# A nanobody against a Halorussus zinc-ribbon protein

An arginine ends the target chain, placing a positively charged side chain at the edge of a site made of a helix, short strands and loops. The target is a zinc-ribbon domain-containing protein from Halorussus, possibly just one domain of it, and the binder is a nanobody. All structures and binding effects described here are computed, not measured.

Target sequence: MSDDANVSVDRTDREESGGDSEALRARVESLEETVETLTRRLSDLEGNVTWMARHQAAETGNGACPNCNTGGALTVERAPTGKKEVRCTNCDESLR

Starting nanobody: QVQLQESGGGLVQAGGSLRLSCAASGRTSGIYEAGWFRQAPGKEREFVAAVRWSDGSTYNADSVKGRFTISRDNAKNTVSLQMNSLKPEDTAVYYCAAEAATYSPHTSKWYWGQGTQVTVSS

The predicted pose of the binder on its target:
Amino acid sequence: MSDDANVSVDRTDREESGGDSEALRARVESLEETVETLTRRLSDLEGNVTWMARHQAAETGNGACPNCNTGGALTVERAPTGKKEVRCTNCDESLR
Amino acid sequence: QVQLQESGGGLVQAGGSLRLSCAASGRTSGIYEAGWFRQAPGKEREFVAAVRWSDGSTYNADSVKGRFTISRDNAKNTVSLQMNSLKPEDTAVYYCAAEAATYSPHTSKWYWGQGTQVTVSS
Repeated sequence: MSDDANVSVDRTDREESGGDSEALRARVESLEETVETLTRRLSDLEGNVTWMARHQAAETGNGACPNCNTGGALTVERAPTGKKEVRCTNCDESLR
Repeated sequence: QVQLQESGGGLVQAGGSLRLSCAASGRTSGIYEAGWFRQAPGKEREFVAAVRWSDGSTYNADSVKGRFTISRDNAKNTVSLQMNSLKPEDTAVYYCAAEAATYSPHTSKWYWGQGTQVTVSS
């Protein structure tokens, strides 16, 4: 496919190859936006679950850890600074 | 996730001054709060002073109010404790500690340095 139909003035081979590259680039960009959206939704859901678990443990004195999924592992303790915190006795992380 | 290294400890006479420094490395973007703690021989570790990362506010234990000042330098990821009007009862191992996010922004842990000795002679 030489320069018969559409190559004399512009970059026809670049446009044809660019067409496939443009479609792939558009696909990649769409997937990246989807990943960003799903990541944001996941983070929000994790925050909501952690907030509920923290408050439930603060009221009841225990609960399942949303980080390691261990039942009965949450406890109310004092941080080194003296403030109350909800901590998991299995994974040793505090809920914020 | 966060490593802490204290420096600046040593021997000083009562009434003197000393400045402790704590260098934070690792995932320092997740620090929520950092501070200084101390443990004297035969005593439990006690809180000295802390700084909140979000707004830079500070708070001190009553025993050191007016004498010790905590400050932070975000550019260097350091937290410092200026200790003035030192007394023999301030003799202790001083520990830097920080509360920082783990891999999840919704959970945290306290990370501790190895400690630096401060000795105040009469």

Residues are numbered sequentially along each chain, without an antibody numbering scheme. At the start, the binder's CDR3 loop runs along the target's last residues, Asp92 to Arg96, and reaches the helix, while framework aromatics rest on the target's Pro80 and Thr81. Each candidate is compared with the parent, the best design up to that point.

## Arg96 and the final strand

One would expect the Tyr32→Asp/Thr107→Leu candidate to bind more tightly than the starting design. In CDR1, Tyr32 only lies against the target's Arg96, whereas Asp32 forms a salt bridge with it, replacing one from the binder's Glu99. In CDR3, Leu107 still packs on the target's Asn67 and Glu93 but gives up the hydrogen bond to Glu93 and the contact with Ser94. The binder's Ala101 and Pro105 also engage Arg96. The new charge pair is a plausible source of the gain, and both changes are carried forward.

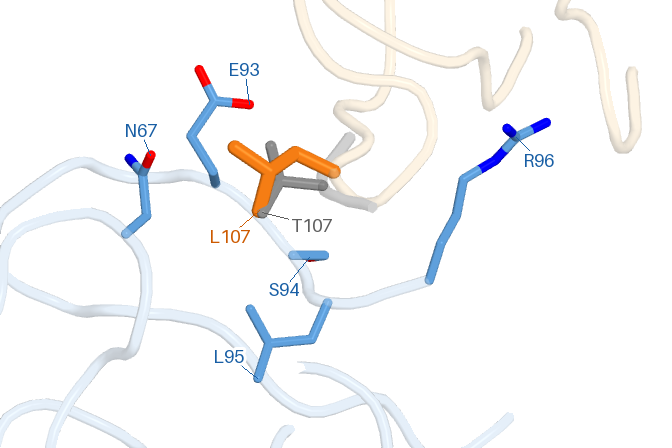
Thr107→Leu near the target's Asn67, Glu93 and Ser94, with the old side chain gray, the new one orange and target residues blue. Each close-up shows one of several predicted models, with close polar atoms joined by dashes; the text follows the consensus of the predictions, so the two can differ.

For predicted binding, Ser108→Tyr/Trp110→Leu is strongly detrimental. In the parent, Ser108 pairs backbone to backbone with the target's Ser94 and touches Arg96, while Trp110 covers Ala79, Pro80 and Thr81. The candidate has no reliable bound arrangement. Added bulk beside the strand or loss of the broad indole ring could be responsible.

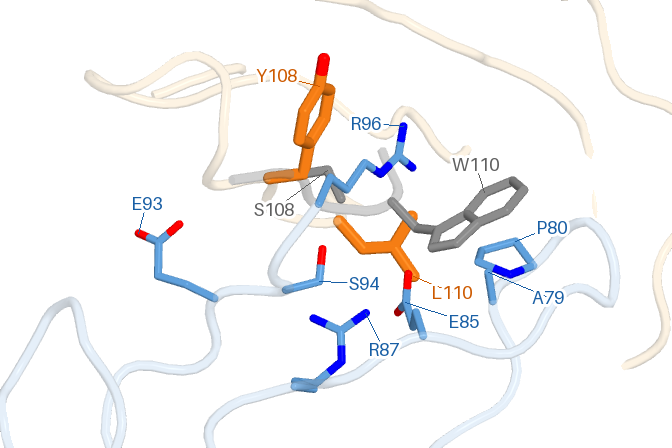
Ser108→Tyr/Trp110→Leu with the target's Ala79, Pro80, Ser94 and Arg96.

Predicted affinity for Gly30→Pro/Asp32→Lys/Thr102→Met is severely compromised, and the complex cannot be modelled with confidence. The parent's Gly30 merely grazes the target's Arg96, but Lys32 would put a positive charge where aspartate pairs with that arginine. Met102 also lacks the hydroxyl with which threonine can bond to the target's Glu93.

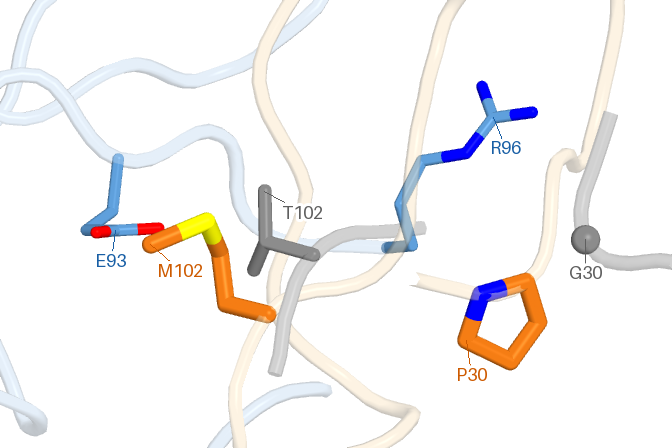
Thr102→Met and Gly30→Pro with the target's Glu93 and Arg96.

Gly30→Gln/Tyr103→Ser/Ser108→Ala seems, by computation, to diminish affinity. Gln30 finds no lasting partner, and the short Ser103 hardly reaches the target's Asn67, to which Tyr103 hydrogen-bonds. Ala108 keeps the backbone pairing with Ser94, but the binder's Ala101 and Pro105 let go of Arg96, suggesting a less well seated loop.

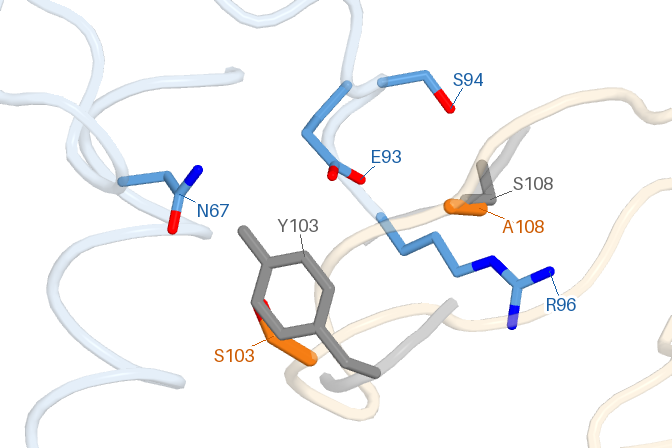
Ser108→Ala and Tyr103→Ser with the target's Asn67, Ser94 and Arg96.

One would expect Gly30→Trp/Pro105→Glu/His106→Lys to bind far more weakly than the parent. The parent's Pro105 and His106 both hold the target's Arg96 through their backbones, and His106 also rests on the helix at Glu46, Gly47 and Thr50. No dependable pose emerges. Flexible side chains in place of two rings may unsettle this turn, although the large Trp30 could also interfere.

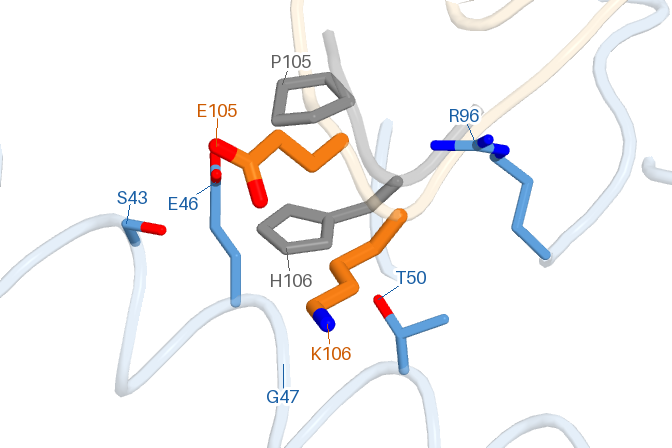
His106→Lys and Pro105→Glu with the target's Glu46, Gly47, Thr50 and Arg96.

## Glu93 and the Pro80 loop

Asp32→Leu/Thr102→Asp is predicted to be detrimental to binding. Leu32 reduces the salt bridge with the target's Arg96 to simple packing, and Asp102 replaces a hydrogen bond to Glu93 with a like charge beside it. The binder's Glu99 regains its bridge to Arg96, apparently without making up the loss.

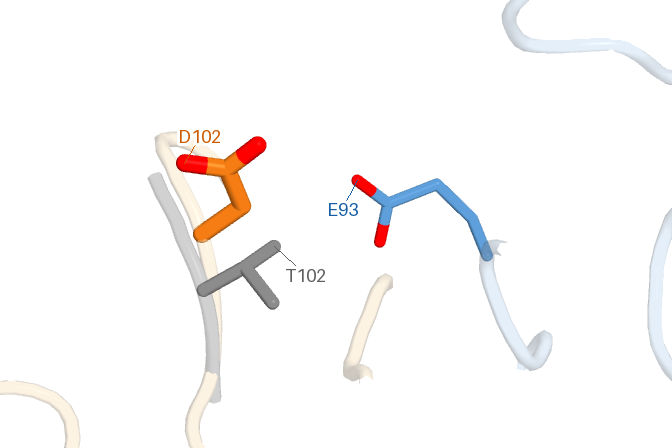
Thr102→Asp beside the target's Glu93.

With Leu107→Thr/Ser108→Asn, modelled affinity is badly compromised. Thr107 recovers its hydrogen bond to the target's Glu93, and Asn108 adds one to Arg96. Elsewhere, however, the binder's Thr102 and Tyr103 lose their bonds to Glu93 and Asn67, and Phe47 leaves Thr81. The larger side chain at 108 may shift the loop, so that local gains cost contacts farther away.

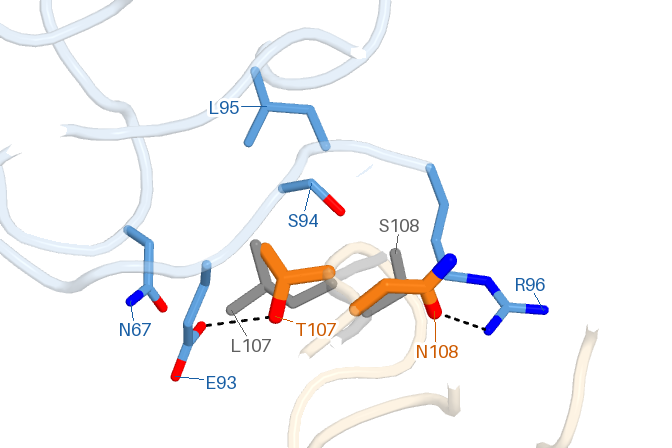
Leu107→Thr/Ser108→Asn with the target's Asn67, Glu93, Ser94 and Arg96.

Thr102→His/Trp110→Asn appears to diminish predicted affinity sharply. His102 preserves both the packing and the hydrogen bond to the target's Glu93. Asn110 bonds to Glu85 and still touches Pro80, but no longer covers Ala79 or Thr81, and the binder's Ala101 and Pro105 release Arg96. A small polar group is probably a poor substitute for the indole surface.

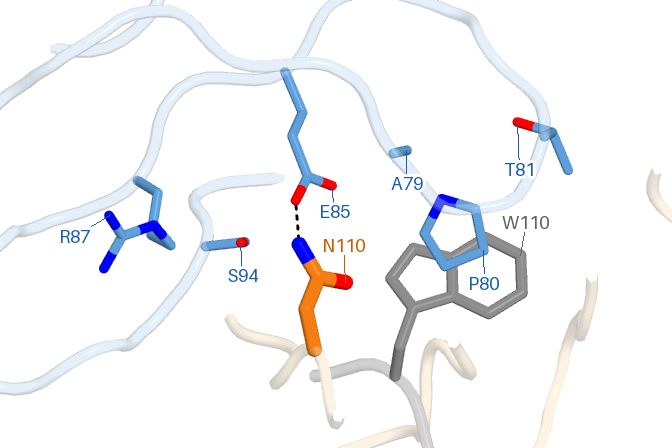
Trp110→Asn with the target's Ala79, Pro80, Thr81 and Glu85.

The Glu33→Val/Thr102→Val candidate would be expected to bind much more weakly, and it yields no trustworthy pose. Valine resembles Thr102 in shape but cannot hydrogen-bond to the target's Glu93. Glu33, in CDR1, only brushes Thr81 in this parent, yet it bridges to the target's Lys83 in the starting design, so its charge may matter too.

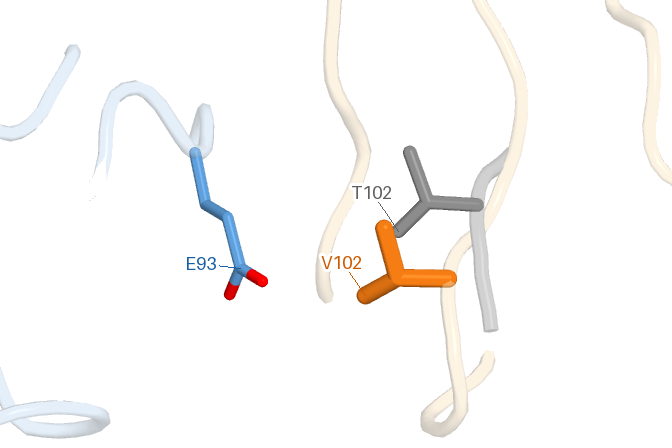
Thr102→Val beside the target's Glu93.

In the calculations, Glu99→Pro/Pro105→Ala is highly detrimental to binding, leaving the placement of the nanobody uncertain. The parent's Glu99 sits near the like-charged Glu85 of the target, and Pro105 bonds to Arg96 through its backbone, which alanine could also do. These contacts do not explain the result, though moving a proline within CDR3 may alter its shape.

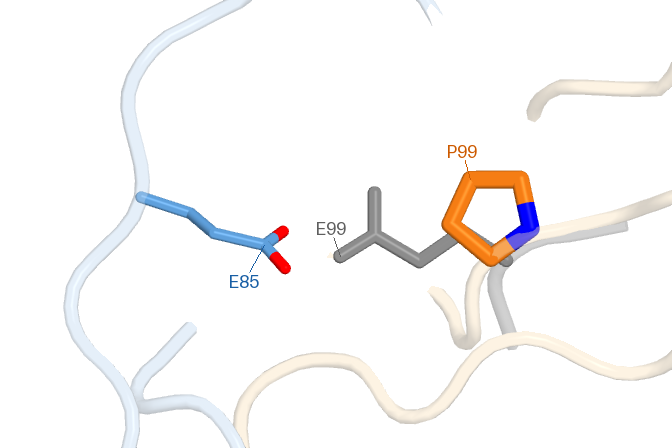
Glu99→Pro near the target's Glu85, with the candidate laid onto the parent's pose.

## The helix face

Predicted affinity for Tyr103→Glu/His106→Tyr is improved. Tyr106 retains histidine's packing on the target's Glu46, Gly47 and Thr50 and its backbone pairing with Arg96. It also reaches Ser43, packing against it and hydrogen-bonding to both side chain and backbone. Glu103 gives up the bond to Asn67 and has no steady partner, so the longer, hydroxyl-tipped ring at 106 is the likelier contributor. The next parent carries both changes.

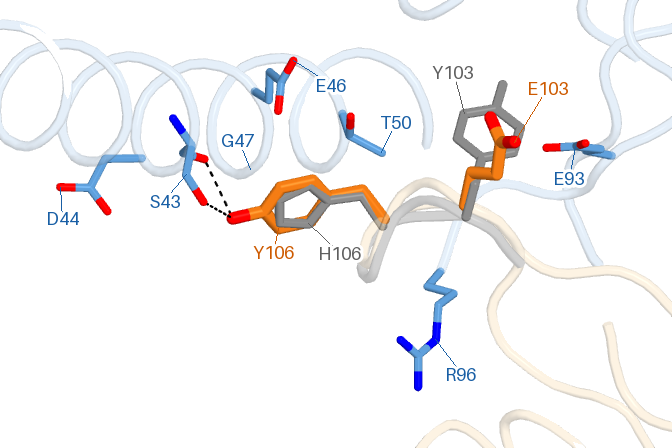
His106→Tyr and Tyr103→Glu with the target's Ser43, Glu46, Gly47, Thr50 and Arg96.

Glu99→Tyr/Tyr106→Ser seems to lower computed affinity greatly. Ser106 keeps the pairing with the target's Arg96, but of the helix it touches only Thr50. Tyr99 packs on Glu85 and bonds to Ser94, at the cost of the salt bridge that Glu99 makes with Lys83 in this parent. The binder's Glu33 loses its bridge to Lys83 as well, so two separate patches are depleted.

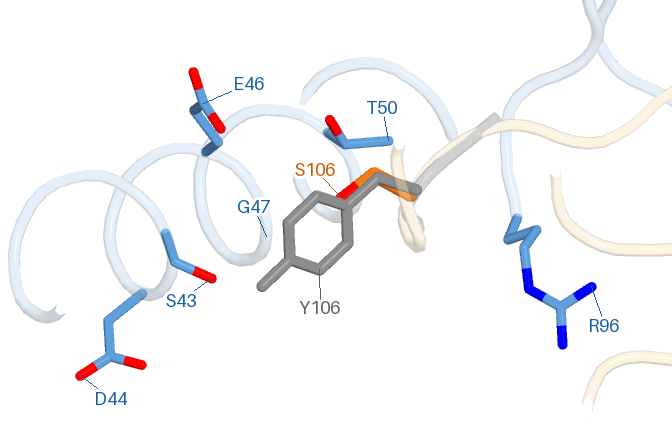
Tyr106→Ser with the target's Ser43, Glu46, Gly47 and Thr50.

## Lys83, Asn67 and their neighbors

One would expect Arg52→Glu/Ser104→Asn/Leu107→Thr to bind more tightly than the parent. Neither Arg52, in CDR2, nor Ser104 has a steady target contact. Glu52 now forms a salt bridge with the target's Lys83 as Glu99 loses its own, and Asn104 hydrogen-bonds to Asn67. Thr107 trades packing on Leu95 for a hydrogen bond to Glu93. Each new side chain suits a polar partner, but their shares cannot be separated. All three are kept.

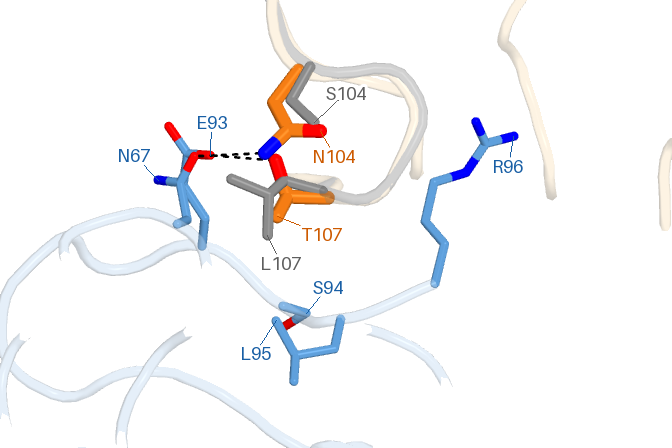
Leu107→Thr and Ser104→Asn with the target's Asn67, Glu93 and Leu95.

For modelled binding, Glu33→Gln/Glu99→Leu is unfavorable. Neutral Gln33 bonds to the target's Thr81 instead of bridging to Lys83. Leu99 removes the like charge near Glu85 but scarcely touches it, and the binder's Trp110 slips off Ala79 and Thr81. Any relief of repulsion seems too small to offset these losses.

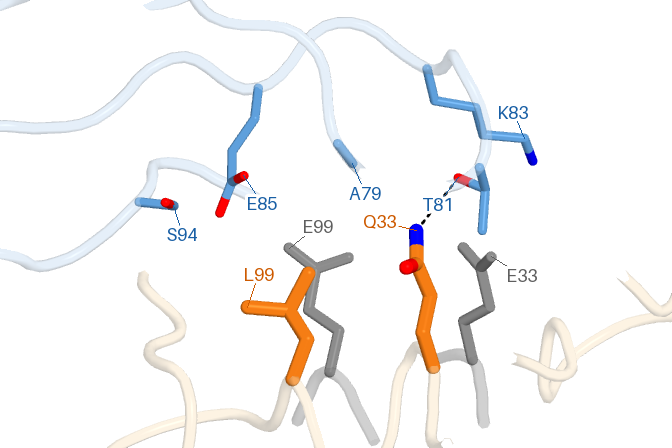
Glu33→Gln/Glu99→Leu with the target's Thr81, Lys83 and Glu85.

## Where the helix meets Arg96

Expected affinity for Asp32→Tyr/Tyr106→Leu is compromised. Tyr32 returns to packing on the target's Arg96 without a salt bridge; the binder's Glu99 takes up that role, while Ala101 and Pro105 lose hold of the arginine. Leu106 still covers Glu46, Gly47 and Thr50 but misses Ser43, suggesting that hydrophobic packing replaces only part of what tyrosine offers.

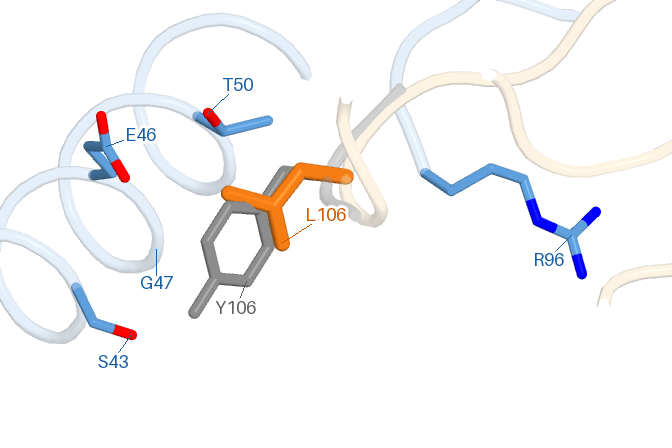
Tyr106→Leu with the target's Ser43, Glu46, Gly47 and Thr50.

Tyr106→Gln/Trp110→Leu appears to cut predicted affinity steeply. Gln106 stays on the helix but also loses the target's Ser43. Leu110 makes no sustained contact where tryptophan spans Ala79 to Thr81, and the binder's Trp112 comes away from Pro80. The larger penalty than in the previous candidate may reflect this uncovered loop.

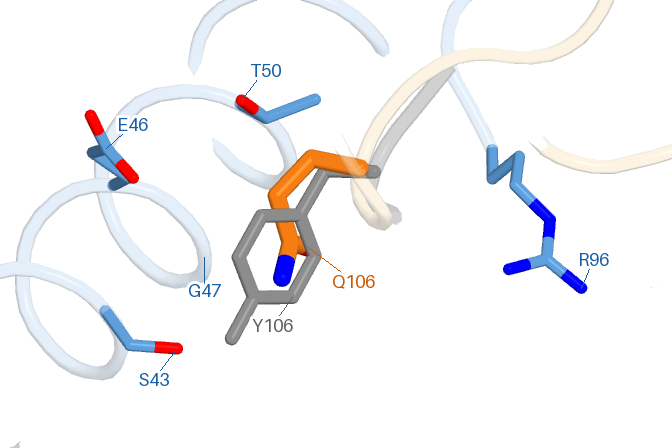
Tyr106→Gln with the target's Ser43, Glu46, Gly47 and Thr50.

One would expect Glu99→Val/Tyr106→Leu/Ser108→Tyr to bind far more weakly than the parent. Val99 has no steady contact, and Leu106 again forfeits the target's Ser43. Tyr108 keeps the backbone pairing with Ser94, bonds to Glu85 and packs along Ser94 to Arg96, while the binder's Ala101 leaves Arg96. The contacts do not fully account for so large a drop.

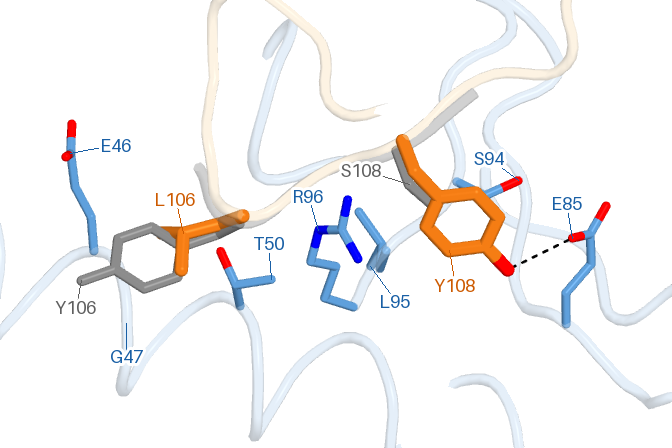
Tyr106→Leu and Ser108→Tyr with the target's Glu46, Thr50, Glu85, Ser94 and Arg96.

## The resulting interface

The best design overall is the Arg52→Glu/Ser104→Asn/Leu107→Thr candidate. It differs from the start by Tyr32→Asp/Arg52→Glu/Tyr103→Glu/Ser104→Asn/His106→Tyr, with position 107 back to threonine. It is predicted to bind far better than the starting nanobody, and its interface is modelled with confidence.

Final nanobody: QVQLQESGGGLVQAGGSLRLSCAASGRTSGIDEAGWFRQAPGKEREFVAAVEWSDGSTYNADSVKGRFTISRDNAKNTVSLQMNSLKPEDTAVYYCAAEAATENPYTSKWYWGQGTQVTVSS

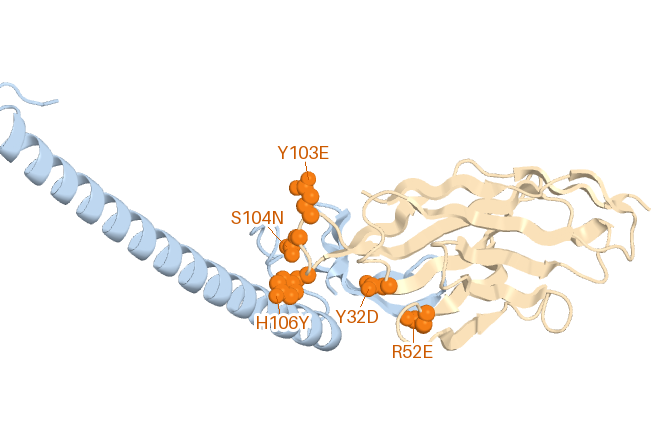
The whole final complex, with the target pale blue, the binder pale orange and side chains that differ from the start shown as orange spheres.

Because every candidate combines changes, preferences at single positions are inferences. The predictions favor acidic binder residues facing the target's basic ones: Asp32 for Arg96, and Glu33 and Glu52 for Lys83. They favor large aromatics on either side, with Tyr106 reaching along the helix to Ser43, and Trp110 covering the Pro80 loop alongside framework Phe37, Phe47 and Trp112. Between these, they favor compact polar residues: Thr102 at the target's Glu93, Asn104 at Asn67, and Ser108 where the backbone pairs with Ser94. Position 107 accepts threonine or leucine.

The predictions disfavor shrinking the binder's Tyr106 or Trp110, removing the negative charge at 32 or 33, placing an acid at 102 and enlarging Ser108. They also favor leaving Pro105 and Glu99 alone, since every candidate that replaces either fares worse, even though Glu99 lies close to the target's Glu85.